Engineer: The target is a thioesterase from Gammaproteobacteria: MSSASQGISPKVEQATLLFESPVLPEWIDYNGHMNDACYVIAFSQAVDGFMSLIDLNEAFREQHSVSIYTLQSMVSYLQEVSEGQNIAIKGQLLESDAKKLRLFLTMYHADTHDKLATMETLLLHMDMKIHKATPFLPHTLSLVEAIQAAHNKLETPSNAGKPISLKRI

The starting nanobody, numbered sequentially like the target, is: QVQLVETGGGLVQAGGSLRLSCATSGFTYRVIKAGWYRQAPGKERELVASILPFDLTLYADSVKGRFTISRDNAKNTISLEMNSLKPDDTAVYYCNIILVGPVRYNNWGQGTQVTVSS

Computed backbone of the complex, before any changes:
Amino acid sequence: MSSASQGISPKVEQATLLFESPVLPEWIDYNGHMNDACYVIAFSQAVDGFMSLIDLNEAFREQHSVSIYTLQSMVSYLQEVSEGQNIAIKGQLLESDAKKLRLFLTMYHADTHDKLATMETLLLHMDMKIHKATPFLPHTLSLVEAIQAAHNKLETPSNAGKPISLKRI
Amino acid sequence: QVQLVETGGGLVQAGGSLRLSCATSGFTYRVIKAGWYRQAPGKERELVASILPFDLTLYADSVKGRFTISRDNAKNTISLEMNSLKPDDTAVYYCNIILVGPVRYNNWGQGTQVTVSS
Repeated sequence: MSSASQGISPKVEQATLLFESPVLPEWIDYNGHMNDACYVIAFSQAVDGFMSLIDLNEAFREQHSVSIYTLQSMVSYLQEVSEGQNIAIKGQLLESDAKKLRLFLTMYHADTHDKLATMETLLLHMDMKIHKATPFLPHTLSLVEAIQAAHNKLETPSNAGKPISLKRI
Repeated sequence: QVQLVETGGGLVQAGGSLRLSCATSGFTYRVIKAGWYRQAPGKERELVASILPFDLTLYADSVKGRFTISRDNAKNTISLEMNSLKPDDTAVYYCNIILVGPVRYNNWGQGTQVTVSS
């Protein structure tokens, strides 16, 4: 169906699928479970998926001498997952401005739909010629704004923006 | 191997129409974004139209109302219907897809030439 406008009727919006994979053998620790660092590797692949969604992939970054730097990330680990089980990571753009993105990623078990982990990350757009923060190029910003508008309709994840603490908040 | 094959280009008079098609193959991961881009001589490649998640579409201002992007997942094809063509639409047109898997691709085909005569 062709869509010359932003949809004919509202759909229930949901976080965007950014990465899926089986848990790879090289991700497994001696207990047969996915290693903590490898959750972050998978989340990094999801961030690359988001960069591609906004046309900020490697080729574009080289062509325009720009990059995305991670300023801050917080990972919460919720459940173990074993080799050969399938994972999916969905992303929700929590906020954005001319230079920055705050992205909330949730890793799910693809078959049971259990939440396995989350990562909240703050990303900065960089001009690589002068090594300073710079606004997104107009094309990229249009894509960011479109995704932000769609994701603004979602509930904020319950643990977004919460500090690391002994208290369950 | 991911492959993208653009077809449907050609020579057309101003005000005419063309339908471009992109056959995609060689992957098992889901497509999260599909798009058409174009490059005129001496210019940078620019976005023409994209299909984003949740059937959202984005068009360049210069083609809004004249071009329509669509995707048929069963046939793995991405189409661009181009109406009311102008000489300024003359370019090589490329399709592109973004996948969700762990495989990185340089996902550009050879392109298809569209030439709009006045």

Analyst: Every structure and binding outcome here comes from prediction rather than measurement.

Engineer: What does I32L do? Ile32, in the binder's CDR1, only grazes target Leu17, Gly49 and Leu53.

Analyst: The variant is a better predicted binder and becomes the parent sequence. Leu32 rests against target Gly49 and Leu53. Leucine branches farther from the backbone than isoleucine, which probably suits the shape of this nonpolar patch.

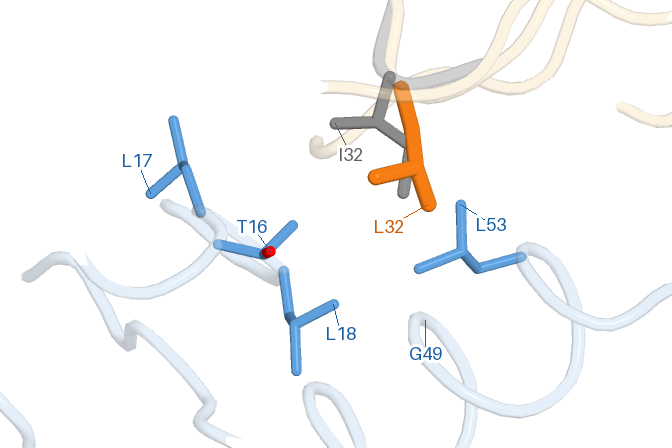
I32L near target Leu17, Gly49 and Leu53, with the old side chain gray, the new one orange and target residues blue. Here and below, any dashes link polar atoms that lie close in one sampled model; the text counts only contacts that most of the models share.

Engineer: And F54W in CDR2? Phe54 lies against target Val12, Thr16, Ala150 and His151.

Analyst: Predicted binding is essentially unchanged, so the parent sequence stays. Tryptophan touches the same residues, and its larger ring seems to add little.

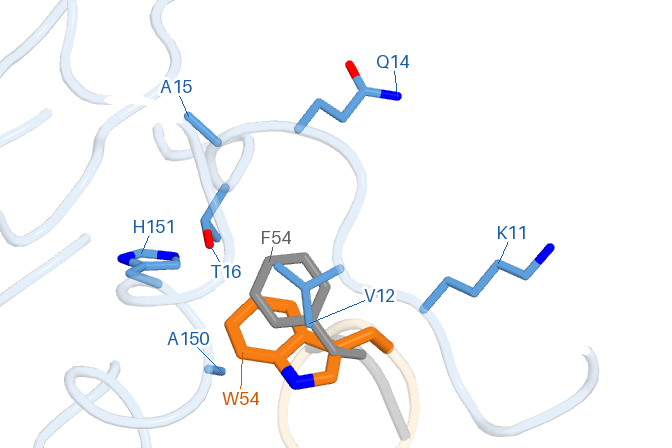
F54W with target Val12, Thr16, Ala150 and His151.

Engineer: In CDR3, Val100 contacts target Leu17, Leu18 and Glu20, and forms a backbone-to-backbone hydrogen bond with Glu20. How does V100W fare?

Analyst: It is predicted to be severely damaging, and no reliable complex emerges. The loop runs close to a target strand here, so a bulky indole may prevent the backbones from meeting.

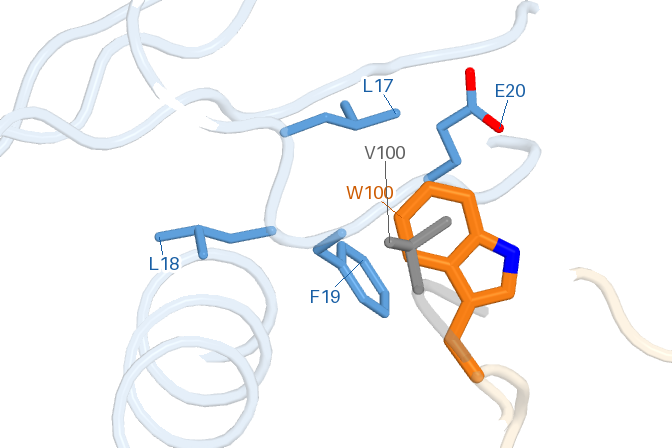
V100W beside target Leu17, Leu18, Phe19 and Glu20.

Engineer: What about L32E, replacing the leucine that sits on target Gly49 and Leu53?

Analyst: This variant is expected to be a much weaker binder, with no dependable placement on the target. Burying a carboxylate against nonpolar residues would cost it its water without supplying a partner.

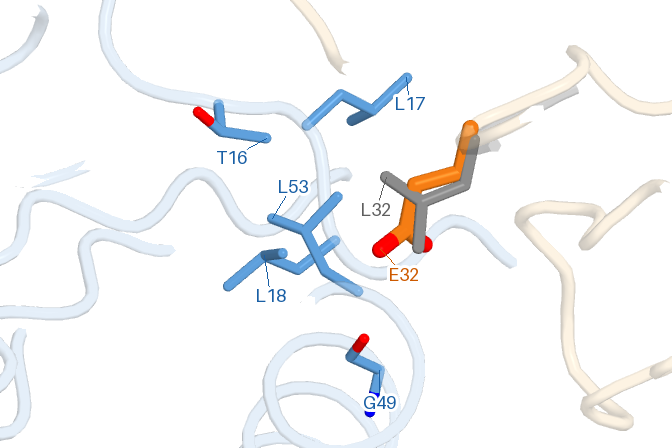
L32E near target Leu18, Gly49 and Leu53.

Engineer: The binder's Pro53, in CDR2, touches target Thr16 and Leu53. What happens with P53E?

Analyst: It is predicted to be tolerated, without a gain, and is not kept. Glutamate contacts target Leu17 and hydrogen-bonds to its backbone. That may offset the contacts that binder Phe54 loses with target Ala150 and His151.

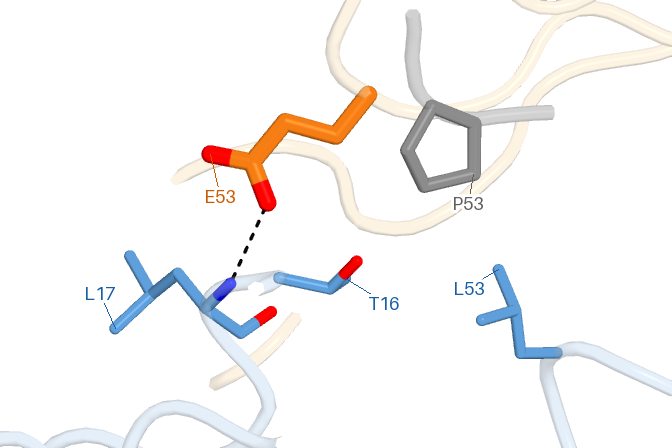
P53E with target Thr16, Leu17 and Leu53.

Engineer: Suppose K33H and V100Y come together. Lys33, in CDR1, leans on target Leu53, hydrogen-bonds to its backbone and forms a salt bridge with target Asp55. Val100 lies along the target strand at Leu17, Leu18 and Glu20.

Analyst: The pair is predicted to diminish binding sharply, leaving the binder's position uncertain. Histidine is shorter than lysine and mostly neutral, while tyrosine may crowd the strand as tryptophan might. Either could be responsible.

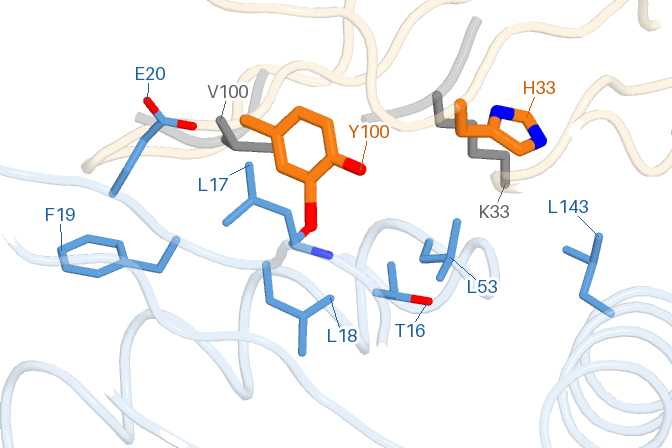
K33H and V100Y with target Leu17, Leu18, Glu20 and Leu53.

Engineer: Then take K33Q alone, at the lysine linking target Leu53 and Asp55.

Analyst: It is a far poorer predicted binder, again without a credible docked structure. Glutamine can donate hydrogen bonds but cannot form a salt bridge, which suggests that lysine's charge, perhaps along with its reach, matters.

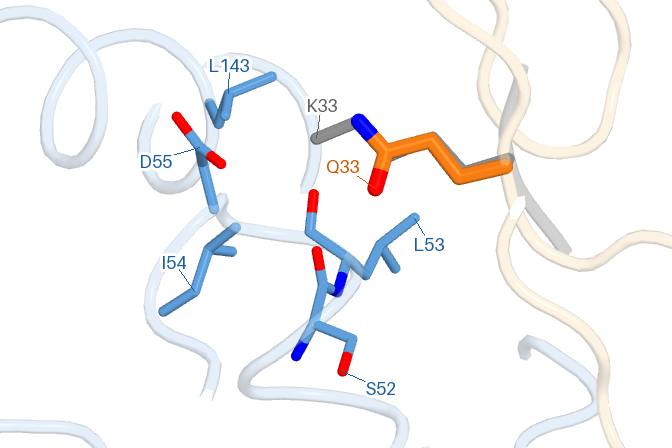
K33Q near target Ser52, Leu53 and Asp55.

Engineer: Arg104, in CDR3, hydrogen-bonds to the backbones of target Leu18 and Gln45 and touches Gly49. What does R104T do?

Analyst: It is predicted to boost binding greatly, giving a new parent sequence. Thr104 sits against target Gly49 and hydrogen-bonds to its backbone. Binder Leu32 trades target Gly49 for Leu18, and binder Lys33 gains a hydrogen bond to the backbone of target Ser52. A compact side chain may let the nanobody settle better against this helix.

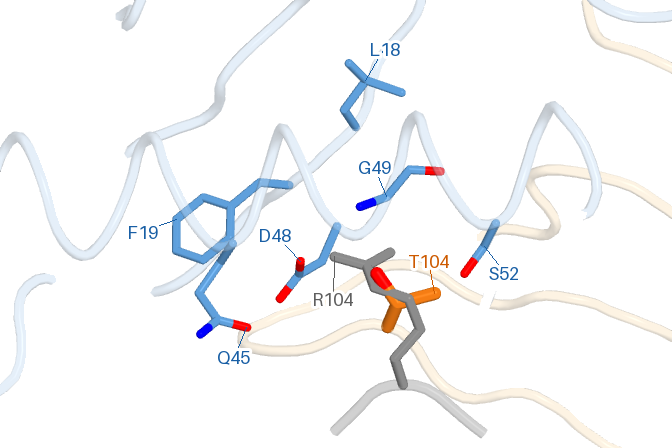
R104T with target Leu18, Gln45, Asp48 and Gly49.

Engineer: With Leu32 now touching target Leu18 and Leu53, how does L32Y turn out?

Analyst: The variant is predicted to bind far more weakly, and its pose cannot be trusted. Tyrosine is probably too large or too polar for a space that suits leucine.

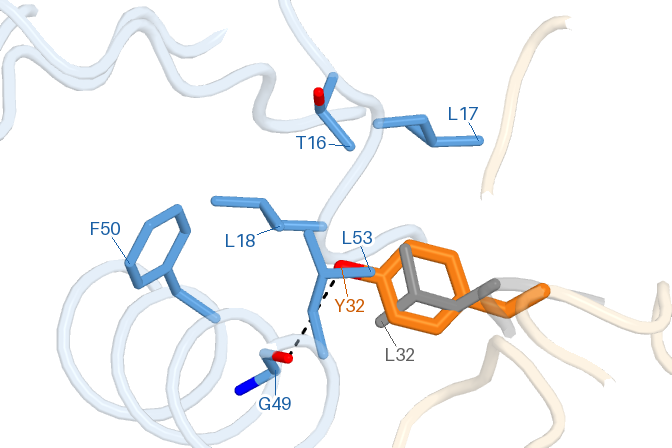
L32Y near target Leu18, Gly49, Phe50 and Leu53.

Engineer: And P102Y? Pro102, in CDR3, rests on target Ser21.

Analyst: That substitution is predicted to be very damaging. Tyrosine finds no consistent contact. Binder Gly101 loses its backbone hydrogen bond with target Glu20, and binder Thr104 leaves target Gly49. Proline's rigid ring may hold the loop in the shape those contacts need.

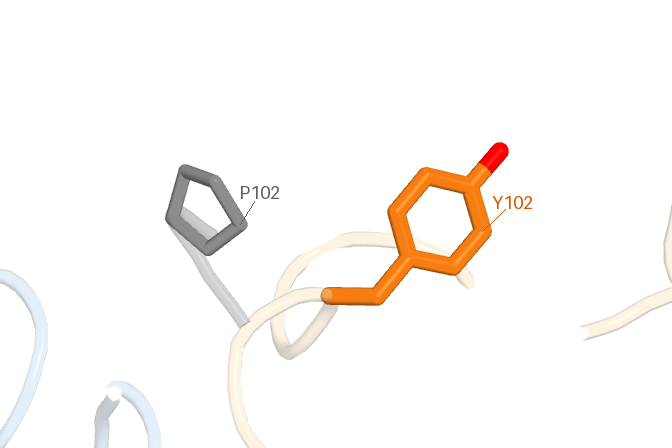
P102Y, with the parent binder laid onto the variant's pose.

Engineer: What about L32D with T104I? Leu32 meets target Leu18 and Leu53, while Thr104 touches and hydrogen-bonds to target Gly49.

Analyst: Together they make a much poorer predicted binder, with no convincing complex. Aspartate puts a negative charge where glutamate is already disfavored, and isoleucine removes a hydroxyl. The charge could be enough, but the two effects are not separated.

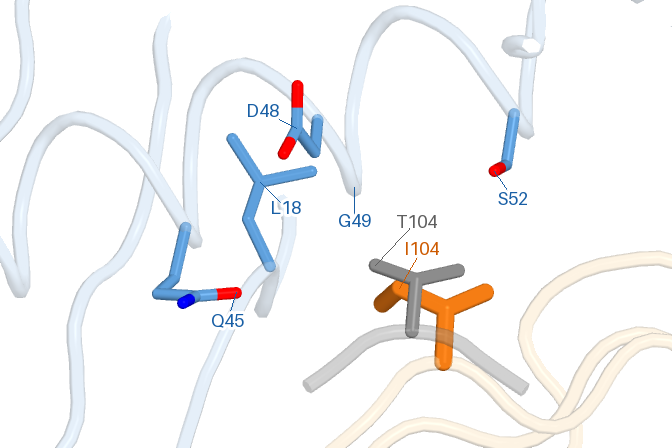
T104I near target Asp48, Gly49 and Ser52.

Engineer: In CDR2, Leu56 touches target Ala146, and Leu58 touches target Ser142 and Leu143. What follows from L56Y with L58E?

Analyst: The variant is expected to be a weaker binder. Tyr56 still meets target Ala146. Glu58 keeps target Leu143 and hydrogen-bonds to His139, but lies near the target's negative Asp55, which also loses its hydrogen bond with binder Tyr37. Repulsion is plausible, though the tyrosine substitution may contribute.

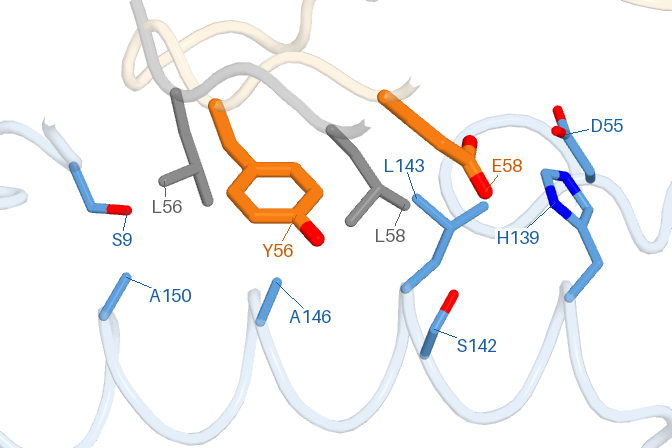
L56Y and L58E with target Asp55, His139, Leu143 and Ala146.

Engineer: How about F54D with T57P, both in CDR2? Phe54 currently contacts target Lys11, Val12, Gln14 and Thr16, and Thr57 has no lasting contact.

Analyst: This pair is predicted to be advantageous, and both substitutions enter the parent sequence. Asp54 only brushes target Gln14, Pro57 has no steady partner, and binder Ile98 picks up target Ser52. Those contacts do not readily explain the gain. Proline might stiffen the loop, but neither substitution can be credited alone.

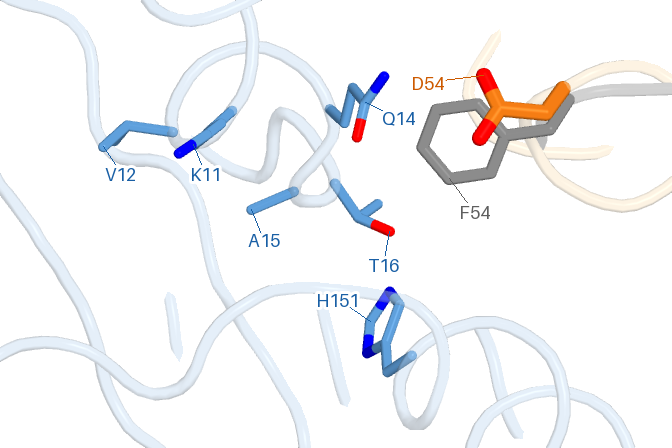
F54D near target Lys11, Val12, Gln14 and Thr16.

Engineer: What of L56M with T104Q? Leu56 lies on target Ala146, and Thr104 on target Gly49.

Analyst: The combination is predicted to bind more weakly. Met56 shifts to target Ala150, and Gln104 has no stable contact. Binder Gly101 and Pro102 also let go of target Glu20 and Ser21. A longer side chain at 104 may unseat CDR3, although methionine's part is unresolved.

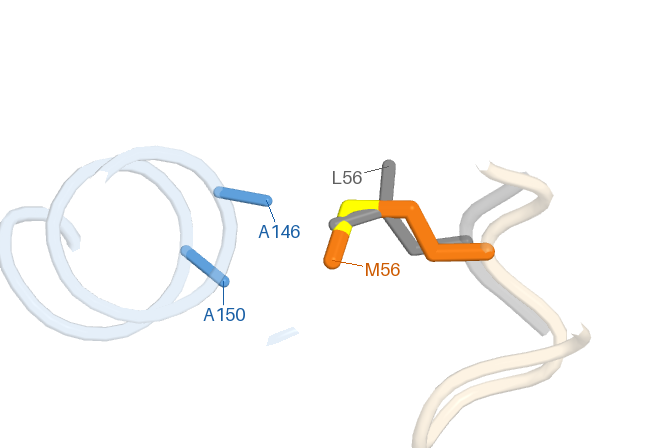
L56M with target Ala146 and Ala150.

Engineer: Lys33 still hydrogen-bonds to the backbone of target Leu53 and pairs with target Asp55. What does K33N do?

Analyst: It is predicted to diminish binding substantially. Asparagine touches target Leu53 but makes neither the hydrogen bond nor the salt bridge, and binder Leu52 loses target Leu143 and Ile147. As with glutamine, a neutral amide appears unable to replace a long, positive side chain.

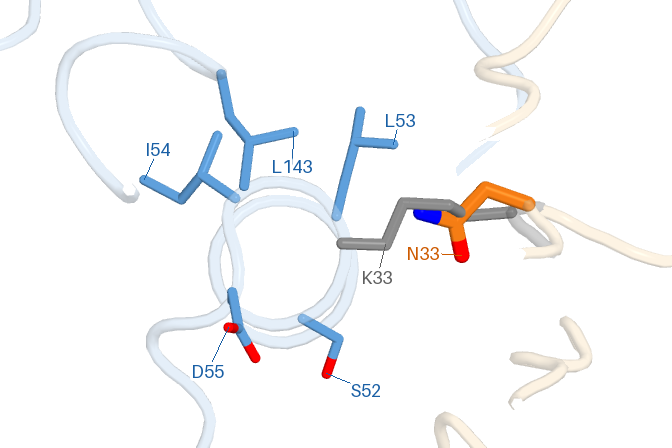
K33N near target Leu53, Asp55 and Leu143.

Engineer: And I98F, at the CDR3 isoleucine that touches target Ser52?

Analyst: It is a poorer predicted binder. The ring still meets target Ser52, but binder Gly101 and Pro102 lose their hold on target Glu20 and Ser21. The added bulk may push the loop away from the strand.

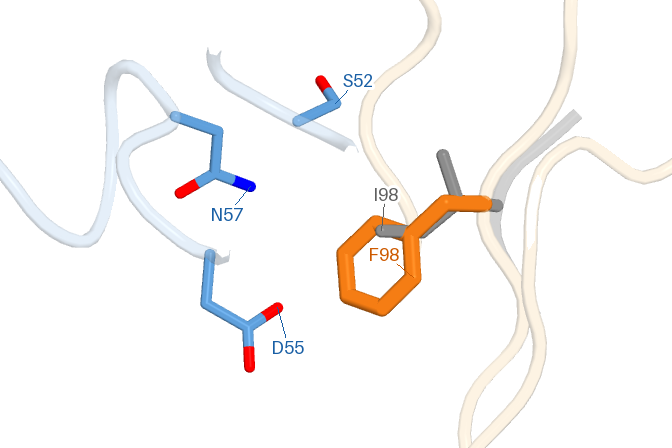
I98F with target Ser52, Asp55 and Asn57.

Engineer: Consider R30L with G101N. Arg30, in CDR1, lies on target Leu17 and forms a salt bridge with target Glu20. Gly101 hydrogen-bonds to that same glutamate, backbone to backbone.

Analyst: The variant is expected to be a far weaker binder. Leu30 keeps target Leu17 but cannot form the salt bridge. Asn101 hydrogen-bonds to the backbone of target Glu20, yet the backbone-to-backbone pairing goes, as does binder Pro102's contact with target Ser21. The lost charge, the lost glycine flexibility or both could account for it.

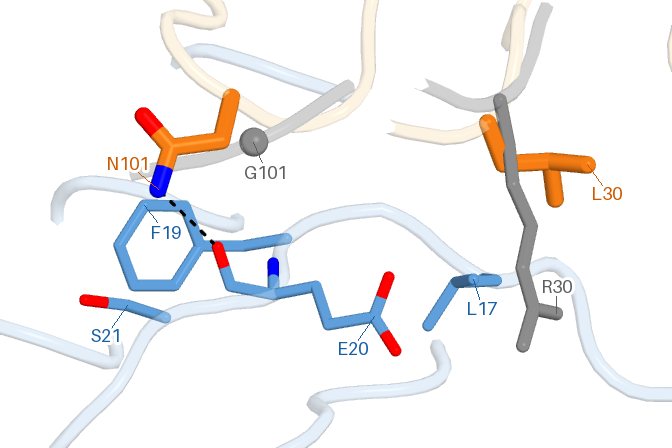
R30L and G101N with target Leu17, Glu20 and Ser21.

Engineer: What happens with L58W, where the binder's leucine touches target Leu143?

Analyst: It is predicted to be tolerated but no better, so the parent sequence stands. Tryptophan contacts target Ser142 and Leu143 and hydrogen-bonds to Ser142, while binder Leu47 moves from target His139 to Leu143. There seems to be room for a ring, but extra contacts need not improve predicted binding.

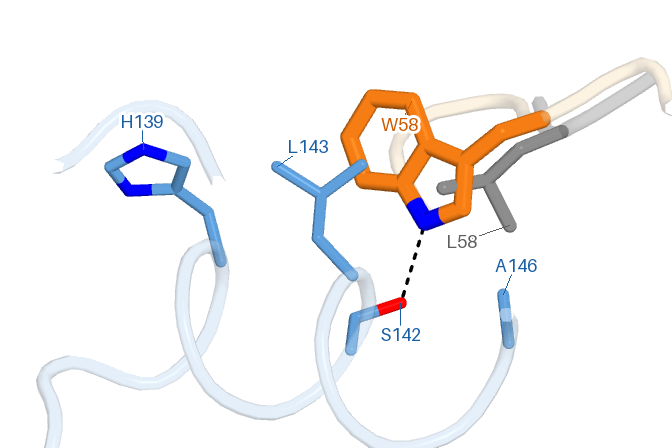
L58W with target His139, Ser142, Leu143 and Ala146.

Engineer: Which design is best overall?

Analyst: The one carrying I32L, F54D, T57P and R104T. It is predicted to bind much more tightly than the starting nanobody, with a confidently modelled interface: QVQLVETGGGLVQAGGSLRLSCATSGFTYRVLKAGWYRQAPGKERELVASILPDDLPLYADSVKGRFTISRDNAKNTISLEMNSLKPDDTAVYYCNIILVGPVTYNNWGQGTQVTVSS

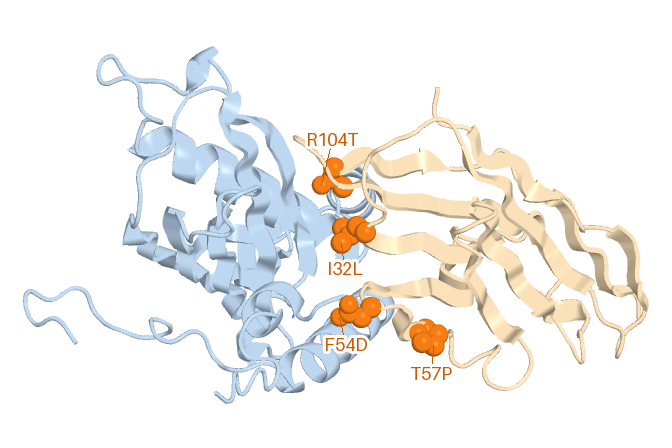
The final complex, with the target pale blue, the binder pale orange and side chains that differ from the start as orange spheres.

Engineer: So what does this target want from a binder?

Analyst: The predictions favor leucine at binder position 32, against target Leu18 and Leu53, and lysine at 33, reaching target Asp55 and the backbone of Leu53. In CDR3 they favor compact residues: Ile98 on target Ser52, Thr104 on target Gly49, and Val100, Gly101 and Pro102 along the target strand from Leu17 to Ser21. Binder Arg30 pairs with target Glu20, though its value is not isolated.

The binder's CDR2 leucines, 52, 56 and 58, cover the target helix at Leu143, Ala146 and Ile147, while its framework Tyr37, Glu44 and Leu47 meet target Asp55, His64 and His139. Binder positions 53, 54 and 58 allow some variety, and Asp54 with Pro57 is favored as a pair.

In the binder, the predictions argue against an acid or tyrosine at 32, neutral replacements for Lys33, and aromatic rings at 98, 100 or 102. With less certainty, they also disfavor long side chains at 104 and a negative charge at 58, near the target's Asp55.